Q: The target is a HEPN domain-containing protein from Candidatus Marsarchaeota, possibly just one domain of it: MSFDYAELLLNRSLGYLEEAEHAFSKGHVDVCAVNAEIAAQLALKAFIVKLGYEPPRTHEIRKLLGEISRITDLQDVKVFATKHKNELIILEDARRIGQYGELPLDQERAEITLKTARAVIELVKKIWSL

The starting design is a 73-residue minibinder: SVPEELERLAEEAIRTGDIETARRLRRFAEENGERRSIRFYLYSVEASLEGNEERAAVAARVARKHAEEERRQ

In silico complex, binder last:
């Protein structure tokens, strides 16, 4: 059985998304937001690894989307990044706020991070075979 | 060289529509750890012969990116 690192990273991202969904259902909104951010970030890094590159050091989700767009010129990636700009900013900040913020993340914002992470992973799945 | 021979065989596979040879070449290049430019080129050939033009175009673009980077080493 051959090892496929990109598939391993994608599978890990799905695990983090599952944990984010579970945390949200239990009202653990800060934990949801942290896991959602990790899930989205890791899915994008998984795709970059699939393209033959090392996982980037950056944790910024919009930069990862930009790198994929630069390498592939995929219209779906460009459209996604533009359409979801504000939600991606919220998601990028979610890990810091959820871990170190002085106030609890509210449920509405946590839900935005969860939905946005799902959308990122659905994009990655859609383009995975390209 | 091995890369030149893989390219020659890939060109022949294209001319004859030989999808099975294209698949074998792609697998061989992956198993032998050939440069990423060649591996993505062969992936693009396989995708093209399978009729998946979008996948072929993306793989070819990625191959060119790797080739440029490999030359700068």
């Amino acid at each position: 059985m051959s090892f496929d690192y990109a598939e391993l990273l994608l599978n890990r991202s799905l695990g983090y998304l599952e944990e984010a969904e579970h945390a949200f259902s239990k009202g653990h909104v800060d934990v949801c937001a942290v896991n959602a951010e990790i899930a989205a970030q890791l899915a994008l890094k998984a795709f970059i690894v699939k393209l033959g590159y090392e996982p980037p050091r950056t944790h910024e989700i919009r930069k990862l989307l930009g790198e994929i767009s630069r390498i592939t010129d995929l219209q779906d990636v460009k459209v996604f990044a533009t359409k979801h700009k504000n939600e991606l900013i919220i998601l990028e900040d979610a890990r810091r706020i959820g871990q170190y913020g002085e106030l609890p993340l509210d449920q509405e914002r946590a839900e935005i991070t969860l939905k946005t992470a799902r959308a990122v992973i659905e994009l990655v799945k859609k383009i995975w075979s390209l | 060289s091995v890369p030149e021979e893989l390219e020659r065989l890939a060109e022949e596979a294209i001319r004859t529509g030989d999808i099975e040879t294209a698949r074998r070449l792609r697998r061989f290049a992956e198993e032998n750890g050939e440069r990423r430019s060649i591996r993505f080129y062969l992936y693009s050939v396989e995708a093209s012969l399978e009729g998946n033009e979008e996948r072929a175009a993306v793989a070819a673009r990625v191959a060119r990116k790797h080739a440029e980077e490999e030359r700068r080493q």

How does it sit on the target?

A: It uses its third and fourth helices. From helix 3, R36 hydrogen-bonds to the backbone of target G52, and F40 rests on target L51. Along helix 4, E54 and R55 meet target L130, V58 lies against target T72 and L74, and E69 hydrogen-bonds to target Y53. Binder R55, R61 and H66 bond to the target backbone at S129, T72 and L51, respectively. All structures and effects here are computed predictions, with no experiment to confirm them.

Q: The first step changes binder K to L at position 65. What happens?

A: Predicted binding is much weaker, so the starting design remains the parent, the design that further changes build on. K65 on helix 4 sits near target R70, another positive charge. Removing that repulsion might seem useful, yet the variant has no reliable placement on the target, and the contacts do not explain why.

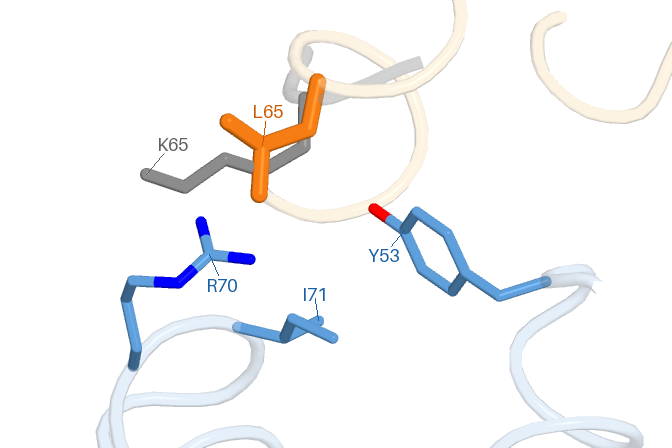
K to L at binder position 65, with the old side chain gray, the new one orange, and target Y53, R70 and I71 blue. Each close-up shows one of several predicted models, with close polar atoms joined by dashes; the discussion ignores those that don't recur across predictions.

Q: What about E to R at position 54?

A: This is predicted to strengthen binding, and the variant becomes the parent. E54 on helix 4 lies against target L130, whereas R54 only grazes target L74. Binder Y43 and V58 now settle against L130, so the gain may come from better hydrophobic packing around that leucine.

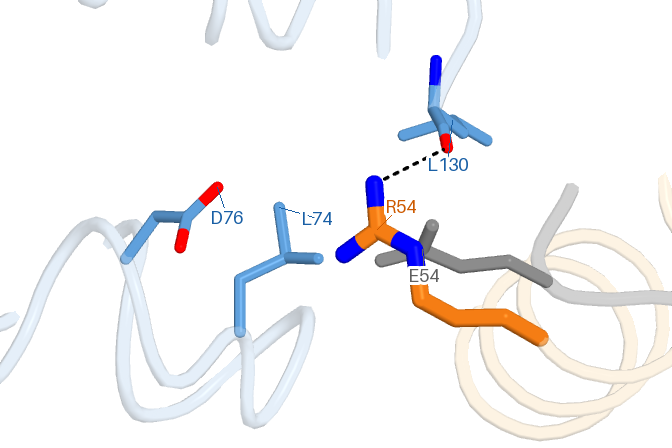
E to R at position 54, with target L74, D76 and L130.

Q: How does the design fare with R to K at position 36, R to M at 55 and R to V at 61?

A: Predicted binding is weaker, and the parent stays. K36 preserves the backbone bond to target G52. M55 and V61 still touch the target but give up hydrogen bonds to its backbone: at S129 for position 55, and at R70 and I71, where this parent's R61 binds. Those losses may outweigh new contacts elsewhere, including a salt bridge from R54 to target D76, though no single change can be blamed.

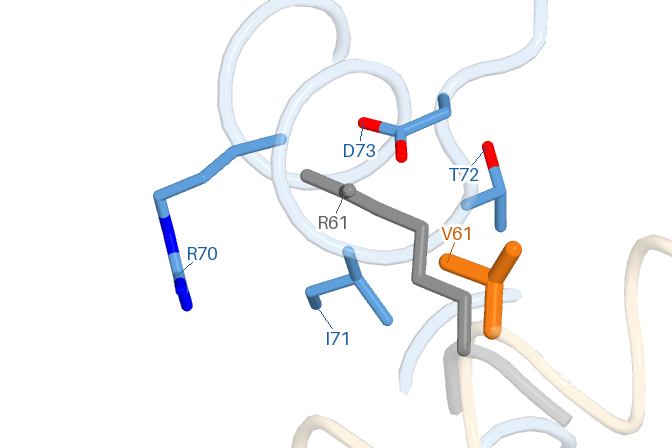
R to V at position 61, with target R70, I71, T72 and D73.

Q: And R to E at position 61, alone?

A: It is predicted to be severely damaging and is dropped. No dependable bound arrangement emerges. Glutamate cannot donate arginine's hydrogen bonds to the backbone of target R70 and I71, and nearby target D73 may repel it.

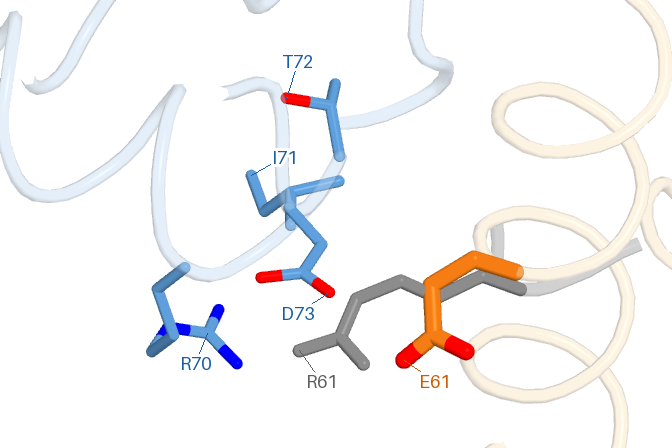
R to E at position 61, beside target R70 through D73.

Q: What does R to P at position 61 do?

A: Predicted binding is far weaker, so the parent keeps R61. This variant also lacks a trustworthy position on the target. Proline offers no hydrogen-bond donor and probably distorts helix 4 as well.

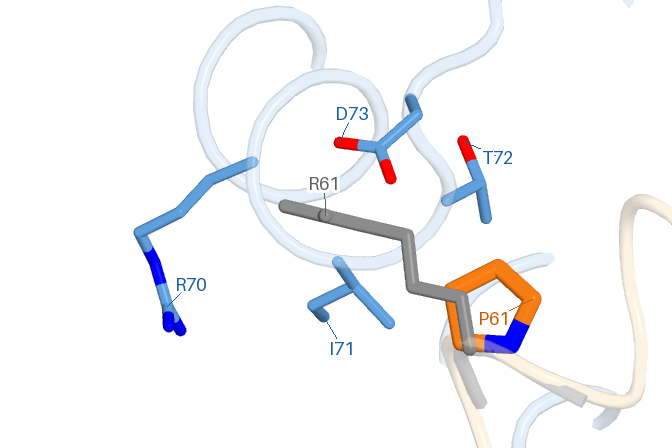
R to P at position 61, with target R70, I71, T72 and D73.

Q: And R to K at position 61?

A: Lysine is predicted to weaken binding and is not kept. It retains the positive charge and the packing against target T72 and D73, but loses the backbone bonds to R70 and I71. Charge alone seems insufficient; arginine's longer reach and broad, hydrogen-donating tip probably matter.

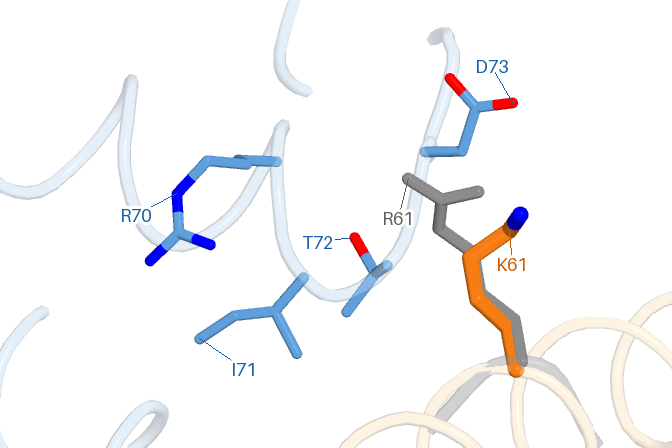
R to K at position 61, near target R70 through D73.

Q: What comes of F to Y at position 40?

A: It is predicted to be harmful, so F40 stays on helix 3. Tyrosine keeps the contact with target L51 and adds hydrogen bonds to the backbone of K50, L51 and G52, while binder R54 pairs with target D76. However, the parent's bond from Y43 to the backbone of target S129 disappears. That loss, or the cost of burying a hydroxyl, may outweigh the additions.

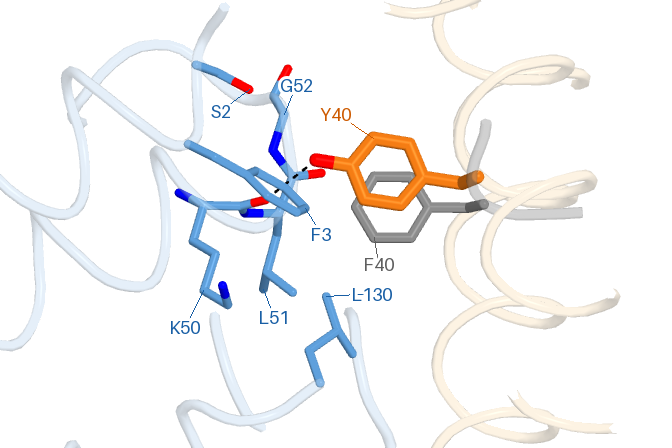
F to Y at position 40, with target residues including K50, L51 and G52.

Q: How about H to M at position 66?

A: Predicted binding is much weaker, and the change is discarded. H66 on helix 4 bonds to the backbone of target L51 and nestles against G52 and Y53. With methionine, the binder's placement becomes uncertain, suggesting that a flexible, nonpolar chain cannot replace a ring that both packs and hydrogen-bonds.

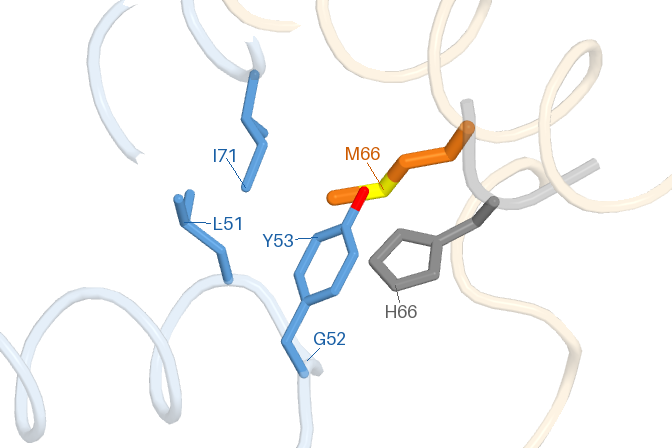
H to M at position 66, with target L51, G52, Y53 and I71.

Q: What follows from R to Q at position 39?

A: This step is predicted to be advantageous and gives the new parent. Neither side chain at this helix 3 position makes lasting contact with the target. Elsewhere, R54 gains a salt bridge to target D76, and R36 loses its backbone bond to target G52. The benefit appears indirect, and the contacts do not settle its cause.

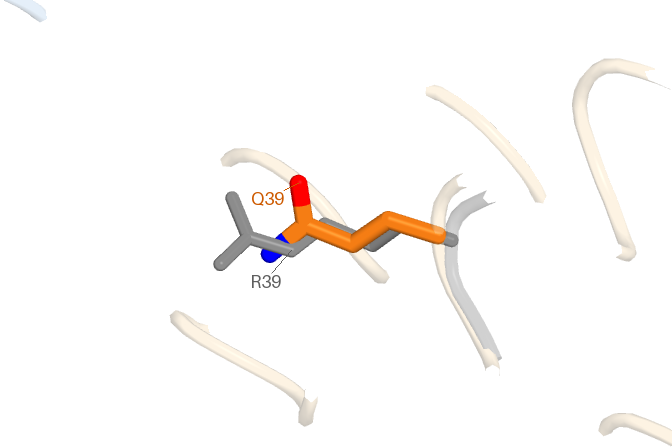
R to Q at position 39, with no target residue near enough to show.

Q: And R to Q at position 54?

A: Predicted binding is weaker, so R54 is retained. Neutral glutamine loses the salt bridge to target D76 and finds no consistent partner, which suggests that a positive charge suits this spot.

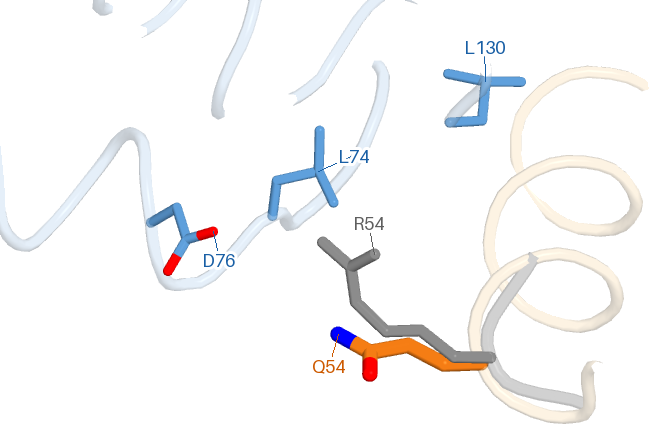
R to Q at position 54, with target L74, D76 and L130.

Q: What does R to Y at position 55 do?

A: It is predicted to weaken binding greatly, leaving the parent in place. Tyrosine still lies against target S129 and L130 but lacks arginine's bond to the S129 backbone. Binder Y43 also loses its hold on both residues, so the bulky ring may disturb how the end of the target chain is seated.

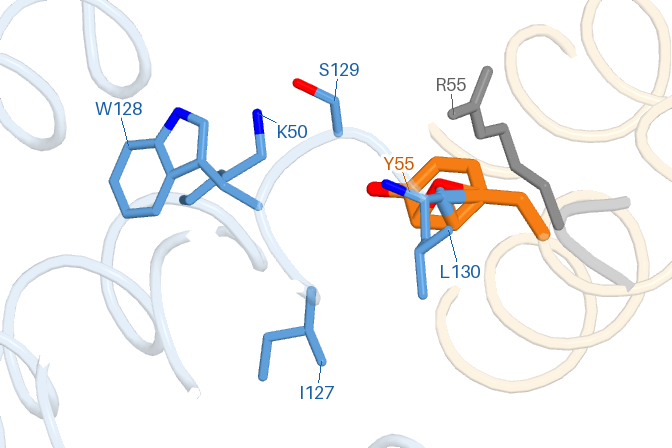
R to Y at position 55, with target K50 and I127 through L130.

Q: What about combining R to K at position 55, R to V at 61 and E to I at 69?

A: Together they are predicted to be damaging, and none is carried forward. Each new side chain keeps some packing, but the hydrogen bonds to target Y53 and to the backbone of S129, R70 and I71 are lost from these positions. Binder Y43 also leaves target L130. New contacts from R54 to target L130 and from V62 to target L51 apparently fail to compensate, although the changes cannot be judged separately.

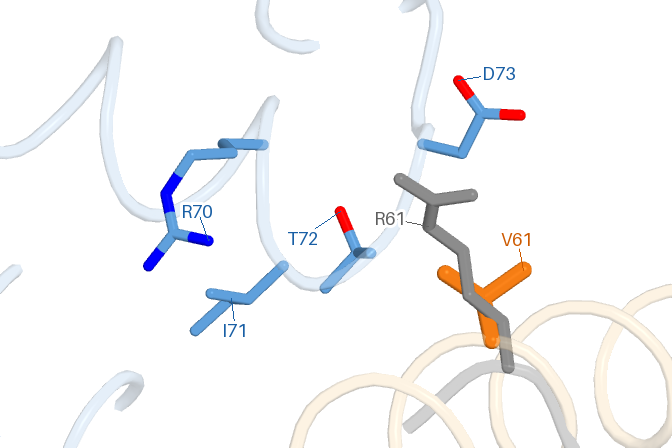
R to V at position 61, alongside target R70 through D73.

Q: And R to S at position 55, V to W at 58 and K to I at 65?

A: Predicted binding is far weaker, and the parent stands. There, R55 bonds to target S129, V58 fits among target T72, L74 and L130, and K65 touches target I71. The variant has no convincing bound position. Tryptophan may be too large and serine too short, but any of the three changes could contribute.

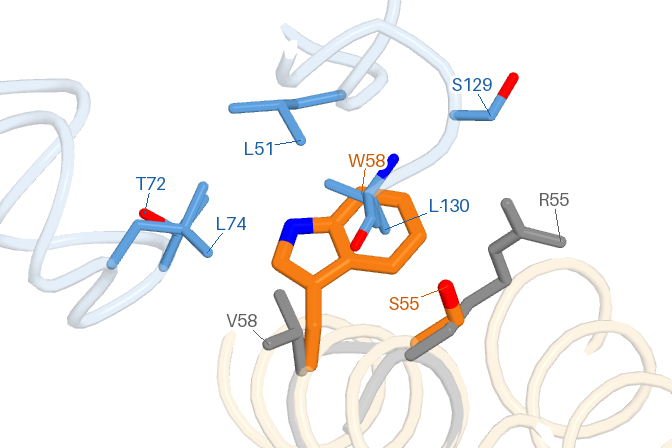
V to W at position 58 and R to S at 55, overlaid on the parent's pose, with target L51, T72, L74, S129 and L130.

Q: What happens with A to R at position 57, K to L at 65 and R to A at 72?

A: The combination is predicted to be helpful, and all three helix 4 changes enter the parent. Binder positions 57 and 72 have no persistent target contact before or after. L65 keeps the packing against target I71 without placing a positive charge near target R70. That is a plausible benefit, but the same change alone is predicted to be very harmful in the starting design. Its effect seems to depend on the surrounding sequence, so the credit stays with the group.

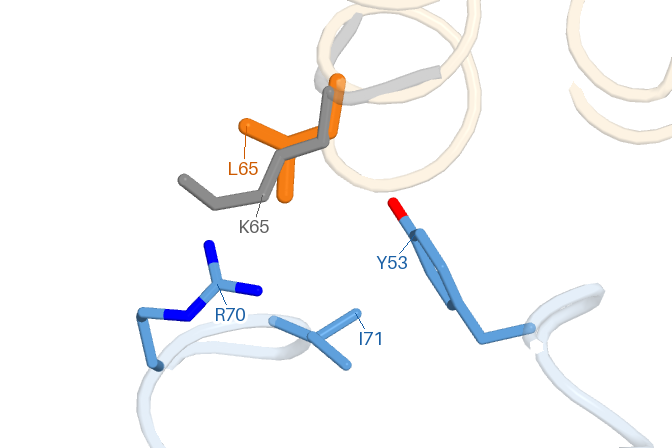
K to L at position 65, with target Y53, R70 and I71.

Q: How does E to I at position 30 fare?

A: It is predicted to be tolerated, with binding about the same, and the parent keeps E30. Neither residue at this helix 2 position steadily engages the target, which fits the lack of effect.

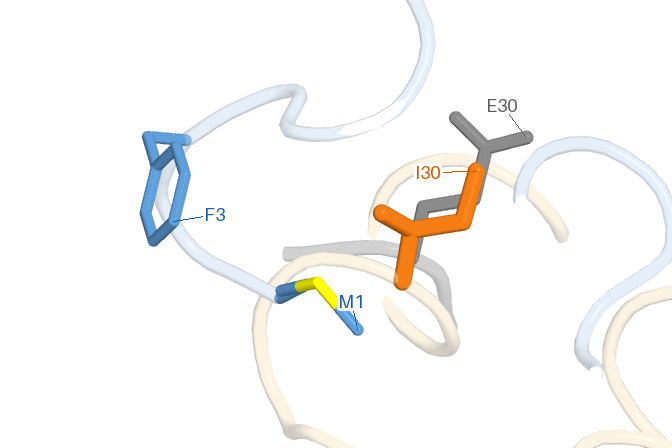
E to I at position 30, with target M1 and F3.

Q: What does R to E at position 61 do in this parent?

A: Predicted binding is again much weaker, and R61 stays. Arginine still bonds to the backbone of target R70 and I71, while the glutamate variant cannot be placed reliably. The intervening changes do not appear to relieve the dependence on this position.

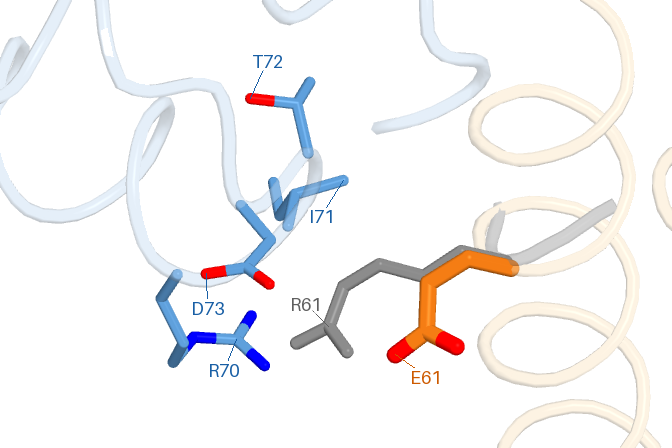
R to E at position 61, overlaid on the parent's pose, with target R70 through D73.

Q: And V to K at position 62?

A: That is predicted to be very harmful and is not adopted. V62 on helix 4 only brushes target L51 and I71, yet with lysine no credible complex emerges. A long, charged side chain probably fits poorly between those hydrophobic residues.

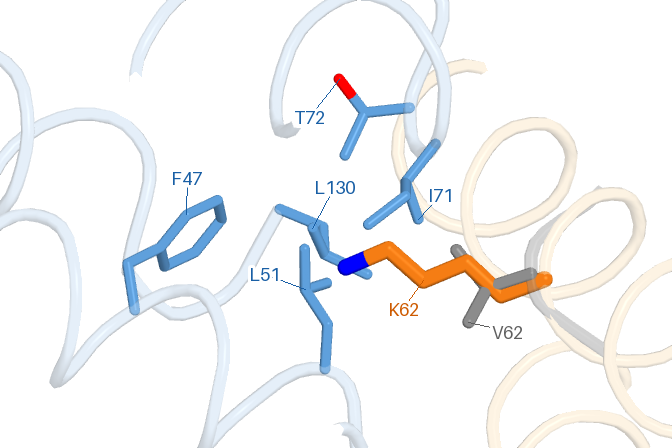
V to K at position 62, overlaid on the parent's pose, with target residues including L51, I71 and T72.

Q: Which design is best overall?

A: It is the current parent, which carries R to Q at position 39, E to R at 54, A to R at 57, K to L at 65 and R to A at 72. Its predicted binding is much stronger than the starting design's, and its interface is modelled with confidence. The sequence is: SVPEELERLAEEAIRTGDIETARRLRRFAEENGERRSIQFYLYSVEASLEGNERRARVAARVARLHAEEERAQ

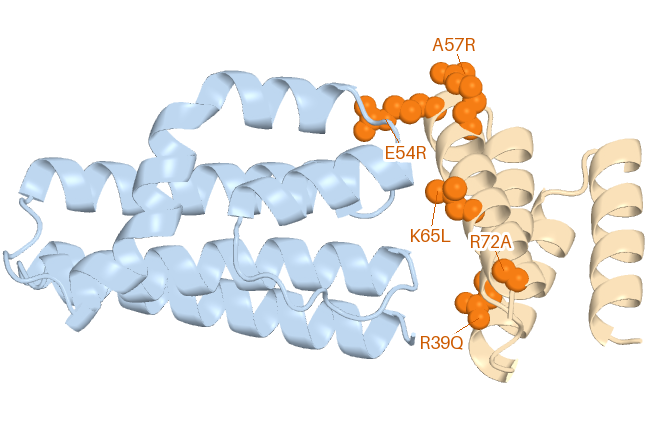
The whole final complex, with the target pale blue, the binder pale orange and side chains that differ from the start as orange spheres.

Q: What does this target want from a binder?

A: The predictions favor side chains that hydrogen-bond to its exposed backbone: binder R61 to target R70 and I71, R55 and Y43 to target S129, and H66 to target L51. Arginine at 61 has the clearest support, since even lysine falls short. They also favor arginine at binder position 54, opposite target D76.

Around those polar contacts, they favor nonpolar packing: binder F40 on target L51, V58 among target T72, L74 and L130, and a small hydrophobic residue at 62. Binder L65 suits target I71, but is favored only alongside the other retained changes. Binder R36 on target G52 and E69 on target Y53 complete the interface, though neither is changed on its own.

The predictions argue against glutamate or proline at 61, lysine at 62, methionine at 66, and tyrosine at 40 or 55, with weaker evidence against bulk at 58. Above all, they discourage trading the backbone hydrogen bonds of helix 4 for packing alone.